The target was the ribonuclease P protein component from Microcystis aeruginosa.

Target sequence: MGLPQIHRLKHRQDFQAVYGTGKRYHGSHLTLISLEDSCPDAPGPSRFGISISKKVSKKAVVRNRLKRQIRAVIRELLPEIAAGWRGIIIIRPGAIECNYEHFLRELKQLLVKANIIHGH

Starting minibinder: QSFEEMEKDLFEFLADAFDIYEDDPAGLFTVIYLRLRKIKDENGINIVERLINAIISSEEFKKLEEEYGSKPYIYLMIILRILKQ

Folding the sequences together gives this model.
Amino acid sequence: MGLPQIHRLKHRQDFQAVYGTGKRYHGSHLTLISLEDSCPDAPGPSRFGISISKKVSKKAVVRNRLKRQIRAVIRELLPEIAAGWRGIIIIRPGAIECNYEHFLRELKQLLVKANIIHGH
Amino acid sequence: QSFEEMEKDLFEFLADAFDIYEDDPAGLFTVIYLRLRKIKDENGINIVERLINAIISSEEFKKLEEEYGSKPYIYLMIILRILKQ
């Protein structure tokens, strides 16, 4: 159920670079931060990390379950996701009330806004 | 991008950073530094200084300080000092 390794942000420095310099797109329960890779000829697979606001829940079990849901959403969207991007998804307060379909719709909308998914 | 939009974006970034990186002071410093340096590189140091001054005077920042104490102010002042060197 996890996100394949080639689609994961791996290094602390990658998290810091995306978080610090990436462009921010706000949804009601998710924030997307995106940074385009600078390899135009042969872009690698897009990679994603997930952060969660501590205000969502004090319980680690709950926070980890929400992270797994978002990983599953990203995995379903992978066929539509362009290569050459690094992203962080921040799970925000109120997300505990969202189901899988809400997350899928919201994250897809953010990825379209960021030009990571083509909206046609 | 207007000054008011940059100020709102920077404040929202700061609020998120203090929430997400609360237990990681080195990471927190790094991401705030990177964000402010990007603004400096794109807009100049005078814009960074104006943005910081506007933010620290705002009601939203006072609420942030109620939650996190003097850390937001201290990090902003240290990083501004570094960027002005």
């Amino acid at each position: 159920m996890g996100l394949p390794q080639i689609h994961r942000l791996k290094h602390r420095q990658d998290f810091q670079a995306v978080y610090g310099t990436g462009k921010r797109y706000h949804g009601s329960h998710l924030t997307l931060i995106s940074l385009e890779d600078s390899c135009p000829d042969a872009p690698g697979p897009s990679r994603f990390g997930i952060s969660i606001s501590k205000k969502v829940s004090k319980k680690a079990v709950v926070r980890n379950r929400l992270k797994r849901q978002i990983r599953a959403v990203i995995r379903e969207l992978l066929p539509e996701i362009a290569a050459g991007w690094r992203g962080i998804i921040i799970i925000r307060p109120g997300a505990i009330e969202c189901n899988y379909e809400h997350f899928l719709r919201e994250l897809k909308q953010l990825l379209v806004k960021a030009n990571i998914i083509h909206g046609h | 991008q207007s000054f008011e939009e940059m100020e709102k974006d920077l404040f929202e970034f700061l609020a998120d950073a203090f929430d997400i990186y609360e237990d990681d002071p080195a990471g927190l410093f790094t991401v705030i530094y990177l964000r402010l340096r990007k603004i400096k590189d794109e807009n100049g140091i005078n814009i960074v200084e104006r943005l910081i001054n506007a933010i620290i005077s705002s009601e939203e920042f006072k609420k942030l300080e109620e939650e996190y104490g003097s850390k937001p102010y201290i990090y902003l002042m240290i990083i501004l000092r570094i960027l002005k060197q």

All structures and binding effects here were predicted by computation and should not be taken as experimental findings.

The first variant put isoleucine in place of the binder's Phe13, histidine in place of Thr30 and methionine in place of Arg35. Phe13 had rested against target Tyr19 and Arg24, Thr30 had touched target Gln16, and Arg35 had hydrogen-bonded to the target backbone at Tyr19, Gly20 and Gly22. Modeled together, the swaps appeared to impair binding severely. No reliable pose emerged and no single swap could be blamed. The starting design remained the reference, the best so far.

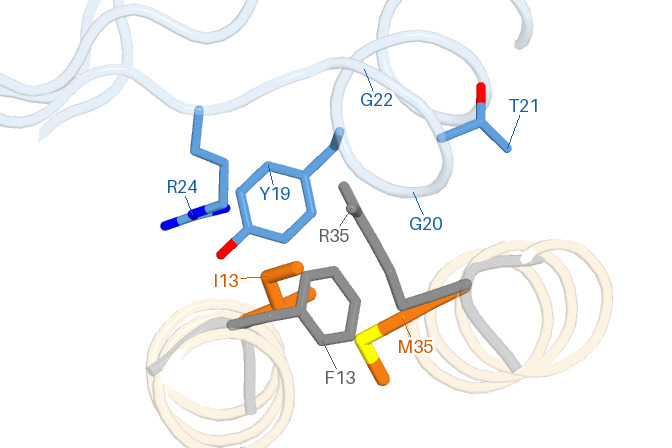
Methionine for Arg35 and isoleucine for Phe13 near target Tyr19 to Gly22 and Arg24, with old side chains gray, new ones orange and target residues blue. Each close-up shows one of several predicted models, with close polar atoms joined by dashes; the discussion ignores those that don't recur across predictions.

Phenylalanine went in place of Glu67, which had formed a salt bridge from helix 4 to target Lys55. Predicted binding went down sharply, and the binder could not be placed with confidence. Losing the charge pair was a plausible cause.

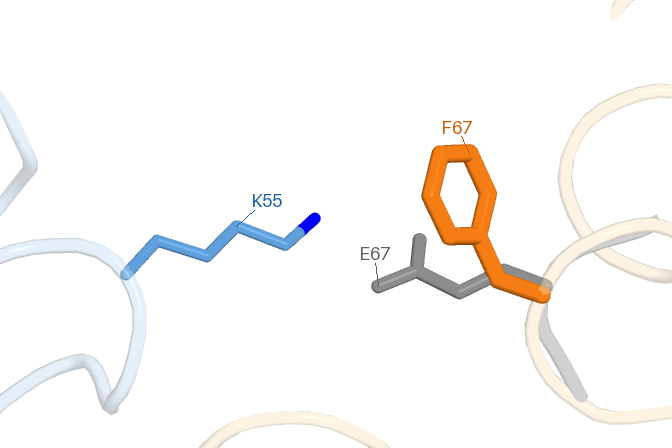
Phenylalanine for Glu67 near target Lys55, laid onto the earlier pose.

Helix 1 received glutamate in place of Asp9, which had no steady contact, and serine in place of Glu12, which had hydrogen-bonded to target His26. Against the reference, this variant was predicted to bind tighter, and it became the new reference. Glu9 took over the His26 bond and paired with target Arg24, to which Ser12 also hydrogen-bonded. The longer acid seemed to reach both strand residues, though neither swap was tried alone.

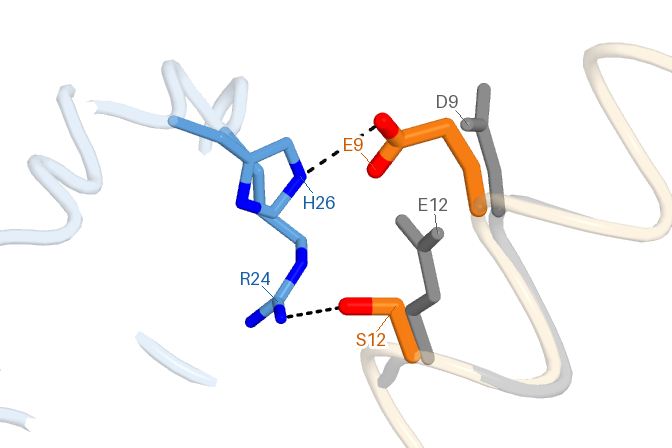
Serine for Glu12 and glutamate for Asp9 beside target Arg24 and His26.

Arginine in place of Tyr21, which had leaned on target Tyr19, came with glutamine in place of Glu22, which had grazed target Lys54. The computed outcome was a large loss of binding, with no dependable pose. Giving up a ring and adding positive charge near a basic surface could each have contributed.

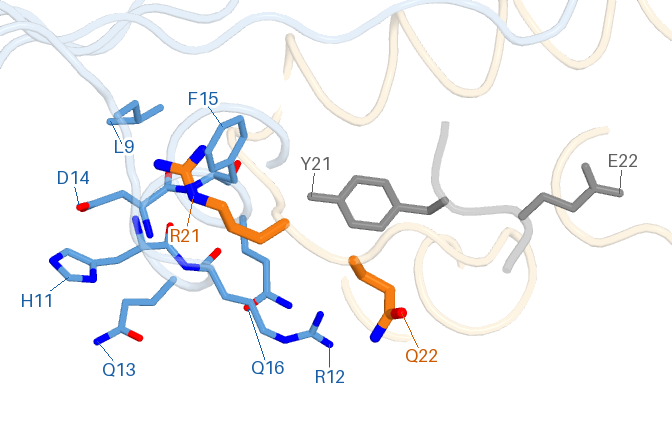
Arginine for Tyr21 and glutamine for Glu22, laid onto the earlier pose, with target Leu9 and His11 to Gln16.

Tyrosine was put in place of Phe13, which lay against target Arg24. The modeled variant engaged the target far worse than the reference did, and its pose was uncertain. The only addition was a hydroxyl, so the site may have had little room for a polar tip.

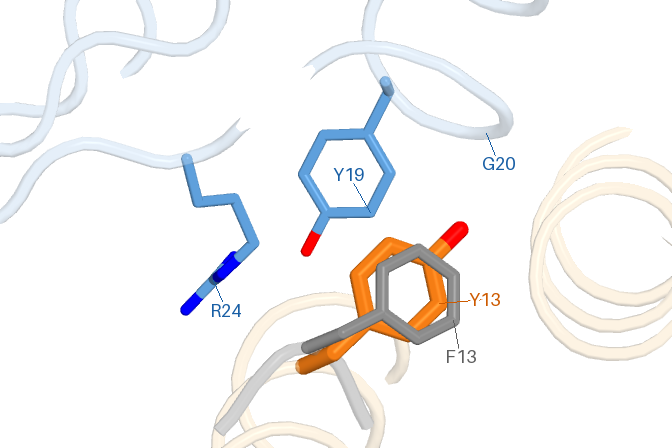
Tyrosine for Phe13 near target Tyr19, Gly20 and Arg24.

Serine went in place of the binder's Asp24, a loop residue salt-bridged to target Arg12. Predicted affinity stood far below that of the reference. Ser24 kept no steady contact, suggesting that this charge pair anchored the loop.

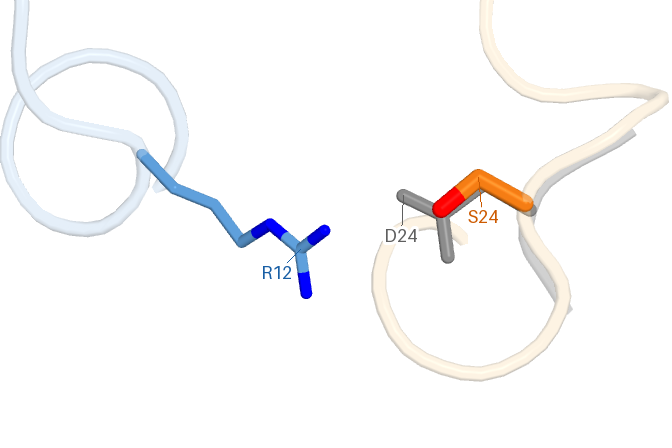
Serine for Asp24 beside target Arg12.

Asparagine was modeled in place of Asp19, which had hydrogen-bonded to target Ser53 and the backbone of Lys54. It appeared to impair binding. Asn19 held on to Ser53 but lost the backbone bond, probably because a neutral amide accepts hydrogen bonds less well than a carboxylate.

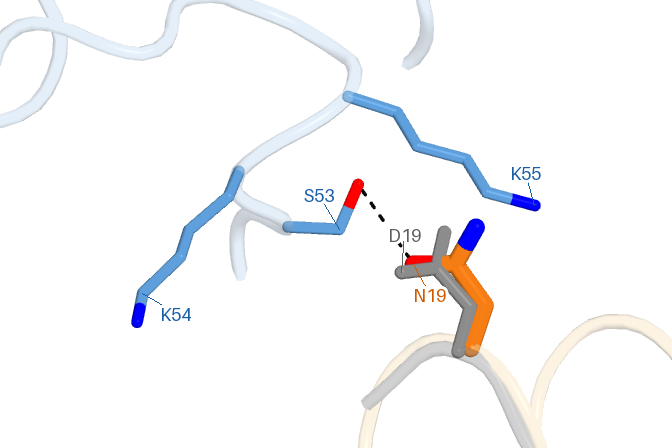
Asparagine for Asp19 beside target Ser53, Lys54 and Lys55.

Isoleucine went in place of Gly27 in helix 2, which had only brushed target Arg12 and Gln16. Computed binding went down steeply. Ile27 pressed against Arg12, and the binder's Ala17 gained contact with target Tyr19. Added contact evidently was not enough, and the bulk may have crowded Arg12.

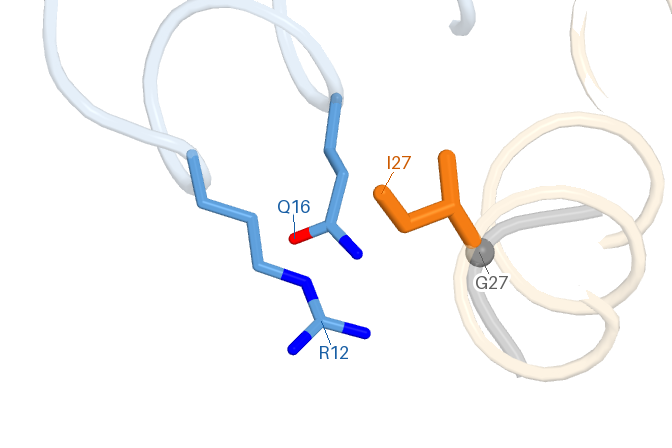
Isoleucine for Gly27 near target Arg12 and Gln16.

Phenylalanine was put in place of Tyr21, the binder ring lying against target Tyr19. This variant was predicted to bind tighter than the reference and replaced it. Phe21 touched target Phe15 as well as Tyr19, and shedding the hydroxyl likely suited this aromatic patch.

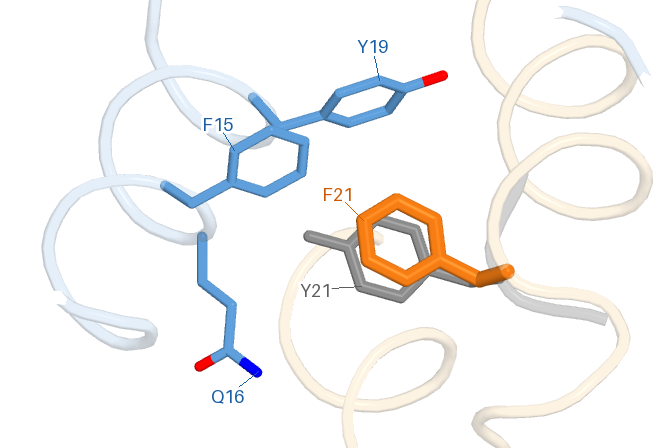
Phenylalanine for Tyr21 among target Phe15, Gln16 and Tyr19.

Tryptophan went in place of Glu67, the partner of target Lys55. The modeled outcome was a heavy loss of binding, without a trustworthy pose. As with phenylalanine, a ring apparently could not stand in for the acid.

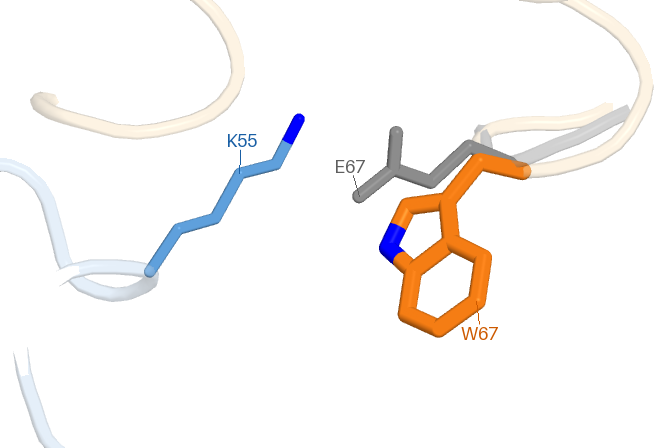
Tryptophan for Glu67 near target Lys55, laid onto the earlier pose.

Serine in place of Glu22, which only skimmed target Lys54, came with valine in place of Ile55 and glycine in place of Ser70, neither in steady contact. The target was predicted to be engaged better than by the reference, and all three swaps were carried forward. Ser22 hydrogen-bonded to Lys54, while Val55 and Gly70 made no lasting contact. The binder's Asp16 and Ile20 gained contact with target Ile90 and Tyr19, respectively, while Phe13 and Ala17 let go of Tyr19, and Phe21 of target Phe15. Helix 1 seemed to have resettled, but the credit could not be divided.

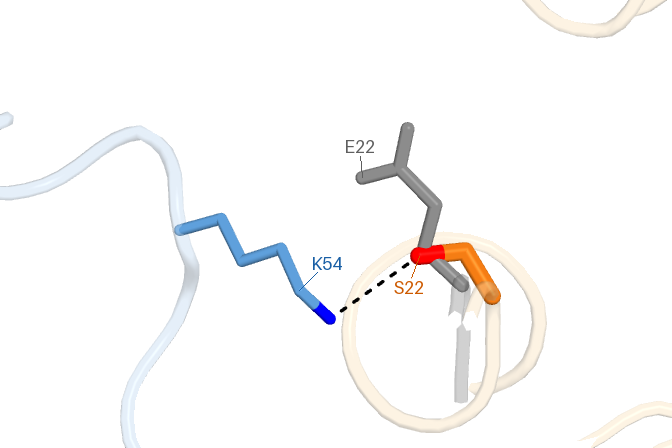
Serine for Glu22 beside target Lys54.

Valine went in place of Phe21, on target Tyr19, and threonine in place of Arg35, which gripped the target backbone around Gly20. Computed affinity stood far below that of the reference. Val21 touched target Phe15 instead, and Thr35 bonded only to Gly20. The binder's Lys38 gained a backbone bond to target Thr21, but Glu9 and Ser12 lost their bonds to the target strand. The shorter side chains may have let the binder shift.

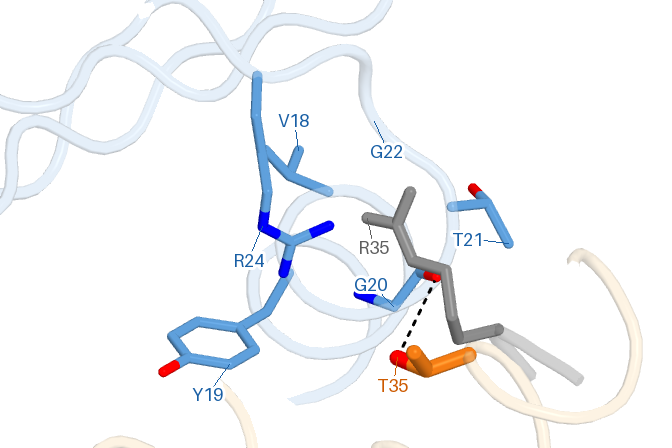
Threonine for Arg35 near target Val18 to Gly22 and Arg24.

Glutamate was modeled in place of Ser12, which hydrogen-bonded to target Arg24, with isoleucine in place of Val55 and threonine in place of Ser58, both without steady contacts. The set appeared to impair binding. Glu12 merely brushed target Arg24 and His26, perhaps competing with Glu9. The earlier contacts of Phe13, Ala17 and Phe21 returned, and Asp16 left target Ile90.

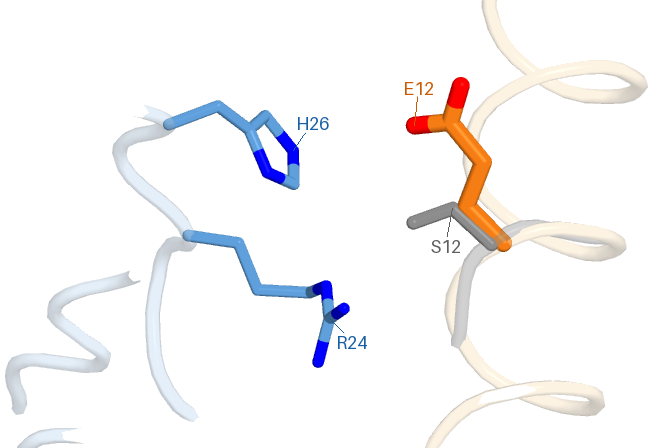
Glutamate for Ser12 near target Arg24 and His26.

Valine went in place of Thr30, which sat against target Gln16. Predicted binding stayed about where it was, and the reference was kept. Val30 made the same contact, so shape seemed to matter more than the hydroxyl. The bond from Ser22 to target Lys54 disappeared at no evident cost.

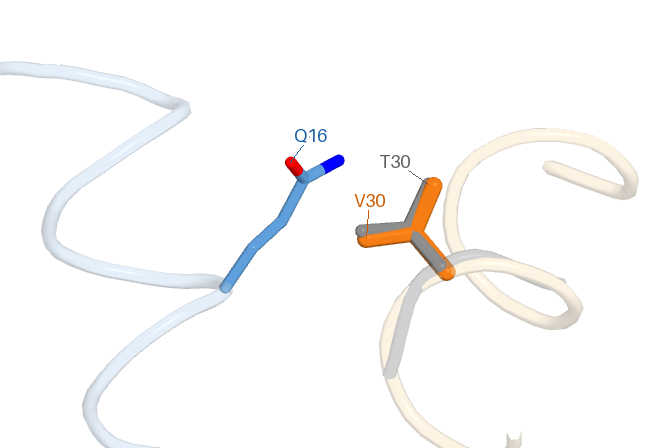
Valine for Thr30 beside target Gln16.

Glutamine in place of Ser22, bonded to target Lys54, came with serine in place of Val31, nestled against target Gln16 and Tyr19. The variant was predicted to bind far more weakly than the reference and had no credible pose. Losing valine's nonpolar surface may have hurt, but Gln22 had also been in an earlier variant without a reliable pose.

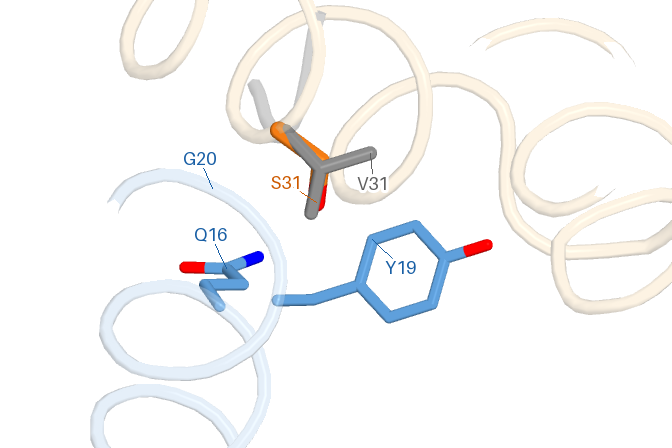
Serine for Val31 near target Gln16, Tyr19 and Gly20.

Tyrosine went in place of Phe21, on target Tyr19, with lysine in place of Glu7 and aspartate in place of Asn46, neither steadily touching the target. The computed outcome was a loss of binding. Tyr21 still met Tyr19 and the other two made no contact, so the contacts explained little, though the result fit the earlier preference for phenylalanine.

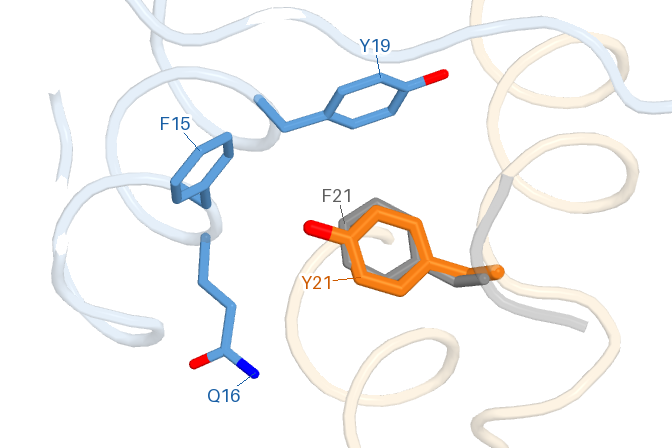
Tyrosine for Phe21 among target Phe15, Gln16 and Tyr19.

Phenylalanine was put in place of Lys38, which lay against target Thr21. The modeled variant engaged the target worse than the reference did. Phe38 touched the same residue, leaving the cause unclear, though a flexible, polar chain may have suited the spot better.

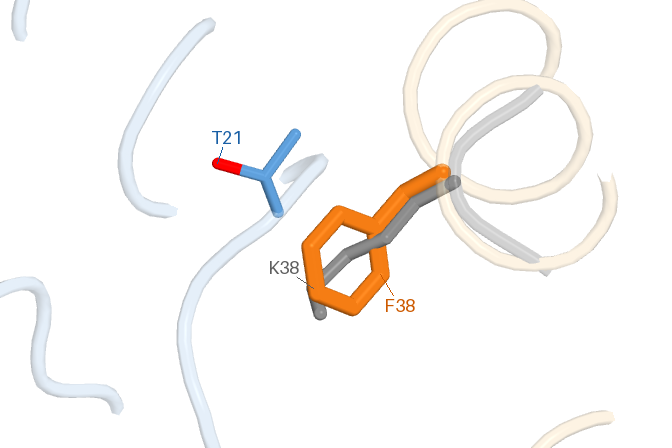
Phenylalanine for Lys38 beside target Thr21.

Valine went in place of Asp16, which formed salt bridges with target Arg24 and Arg92 and touched Ile90. Predicted affinity stood far below that of the reference. The binder adopted a different pose, with Val16 against target Phe15, Tyr19, Ser51 and Ile90. The two charge pairs had probably helped fix its orientation.

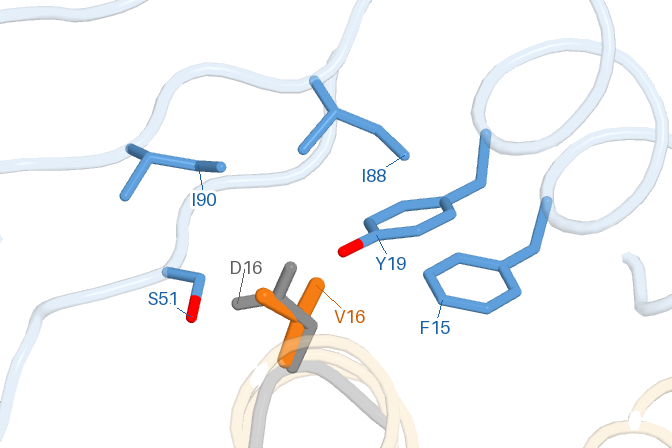
Valine for Asp16 with target Phe15, Tyr19, Ser51, Ile88 and Ile90, the old binder laid onto the new pose.

Glutamate was modeled in place of Asp24, aspartate in place of Gly27 and glutamine in place of Arg35. The old residues had, respectively, paired with target Arg12, skimmed Arg12 and Gln16, and held the target backbone around Gly20. The combination appeared to impair binding greatly. Glu24 had no steady contact, Asp27 took over Arg12 and bonded to Gln16, and Gln35 kept only a backbone-to-backbone bond with Gly20. The binder's Asp23 paired with target Lys54, but Asp19 and Ile20 lost backbone bonds to it, and Asp16 left target Ile90. The new charge pairs apparently did not repay these losses.

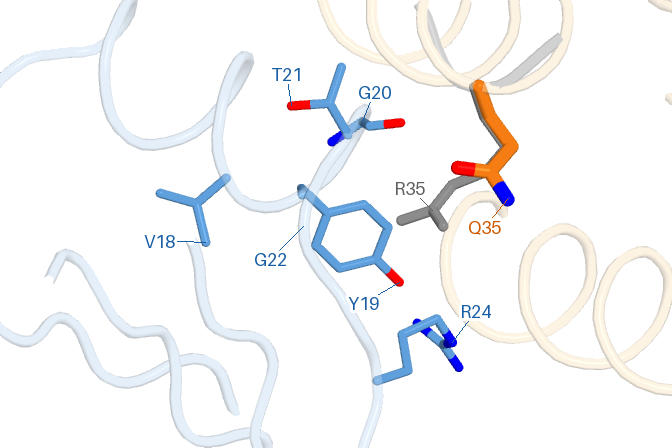
Glutamine for Arg35 near target Val18 to Gly22 and Arg24.

The best design overall carried Glu9, Ser12, Phe21, Ser22, Val55 and Gly70. It was predicted to bind far better than the start, with a confidently modeled interface.

Final sequence: QSFEEMEKELFSFLADAFDIFSDDPAGLFTVIYLRLRKIKDENGINIVERLINAVISSEEFKKLEEEYGGKPYIYLMIILRILKQ

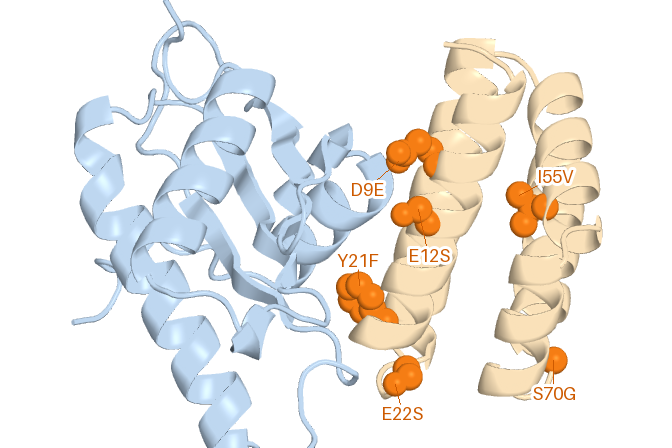
The final complex, target pale blue and binder pale orange, with side chains that differ from the start as orange spheres.

The predictions favored well-placed acids against this basic target: binder Asp16 for target Arg24 and Arg92, Asp24 for Arg12, Glu67 for Lys55, and Asp19 for Ser53 and the Lys54 backbone. Binder Glu9 with a small Ser12 suited target Arg24 and His26.

They also favored hydroxyl-free phenylalanines at binder positions 13 and 21, against target Arg24 and Tyr19, with Ile20 and Val31 retained beside Tyr19. The binder's long Arg35 held the target backbone around Gly20, though it was only ever swapped alongside other residues. Position 30 accepted threonine or valine. The swaps to avoid, by these predictions, were neutralizing the anchoring acids, adding bulk at Gly27 and putting a ring in place of Lys38.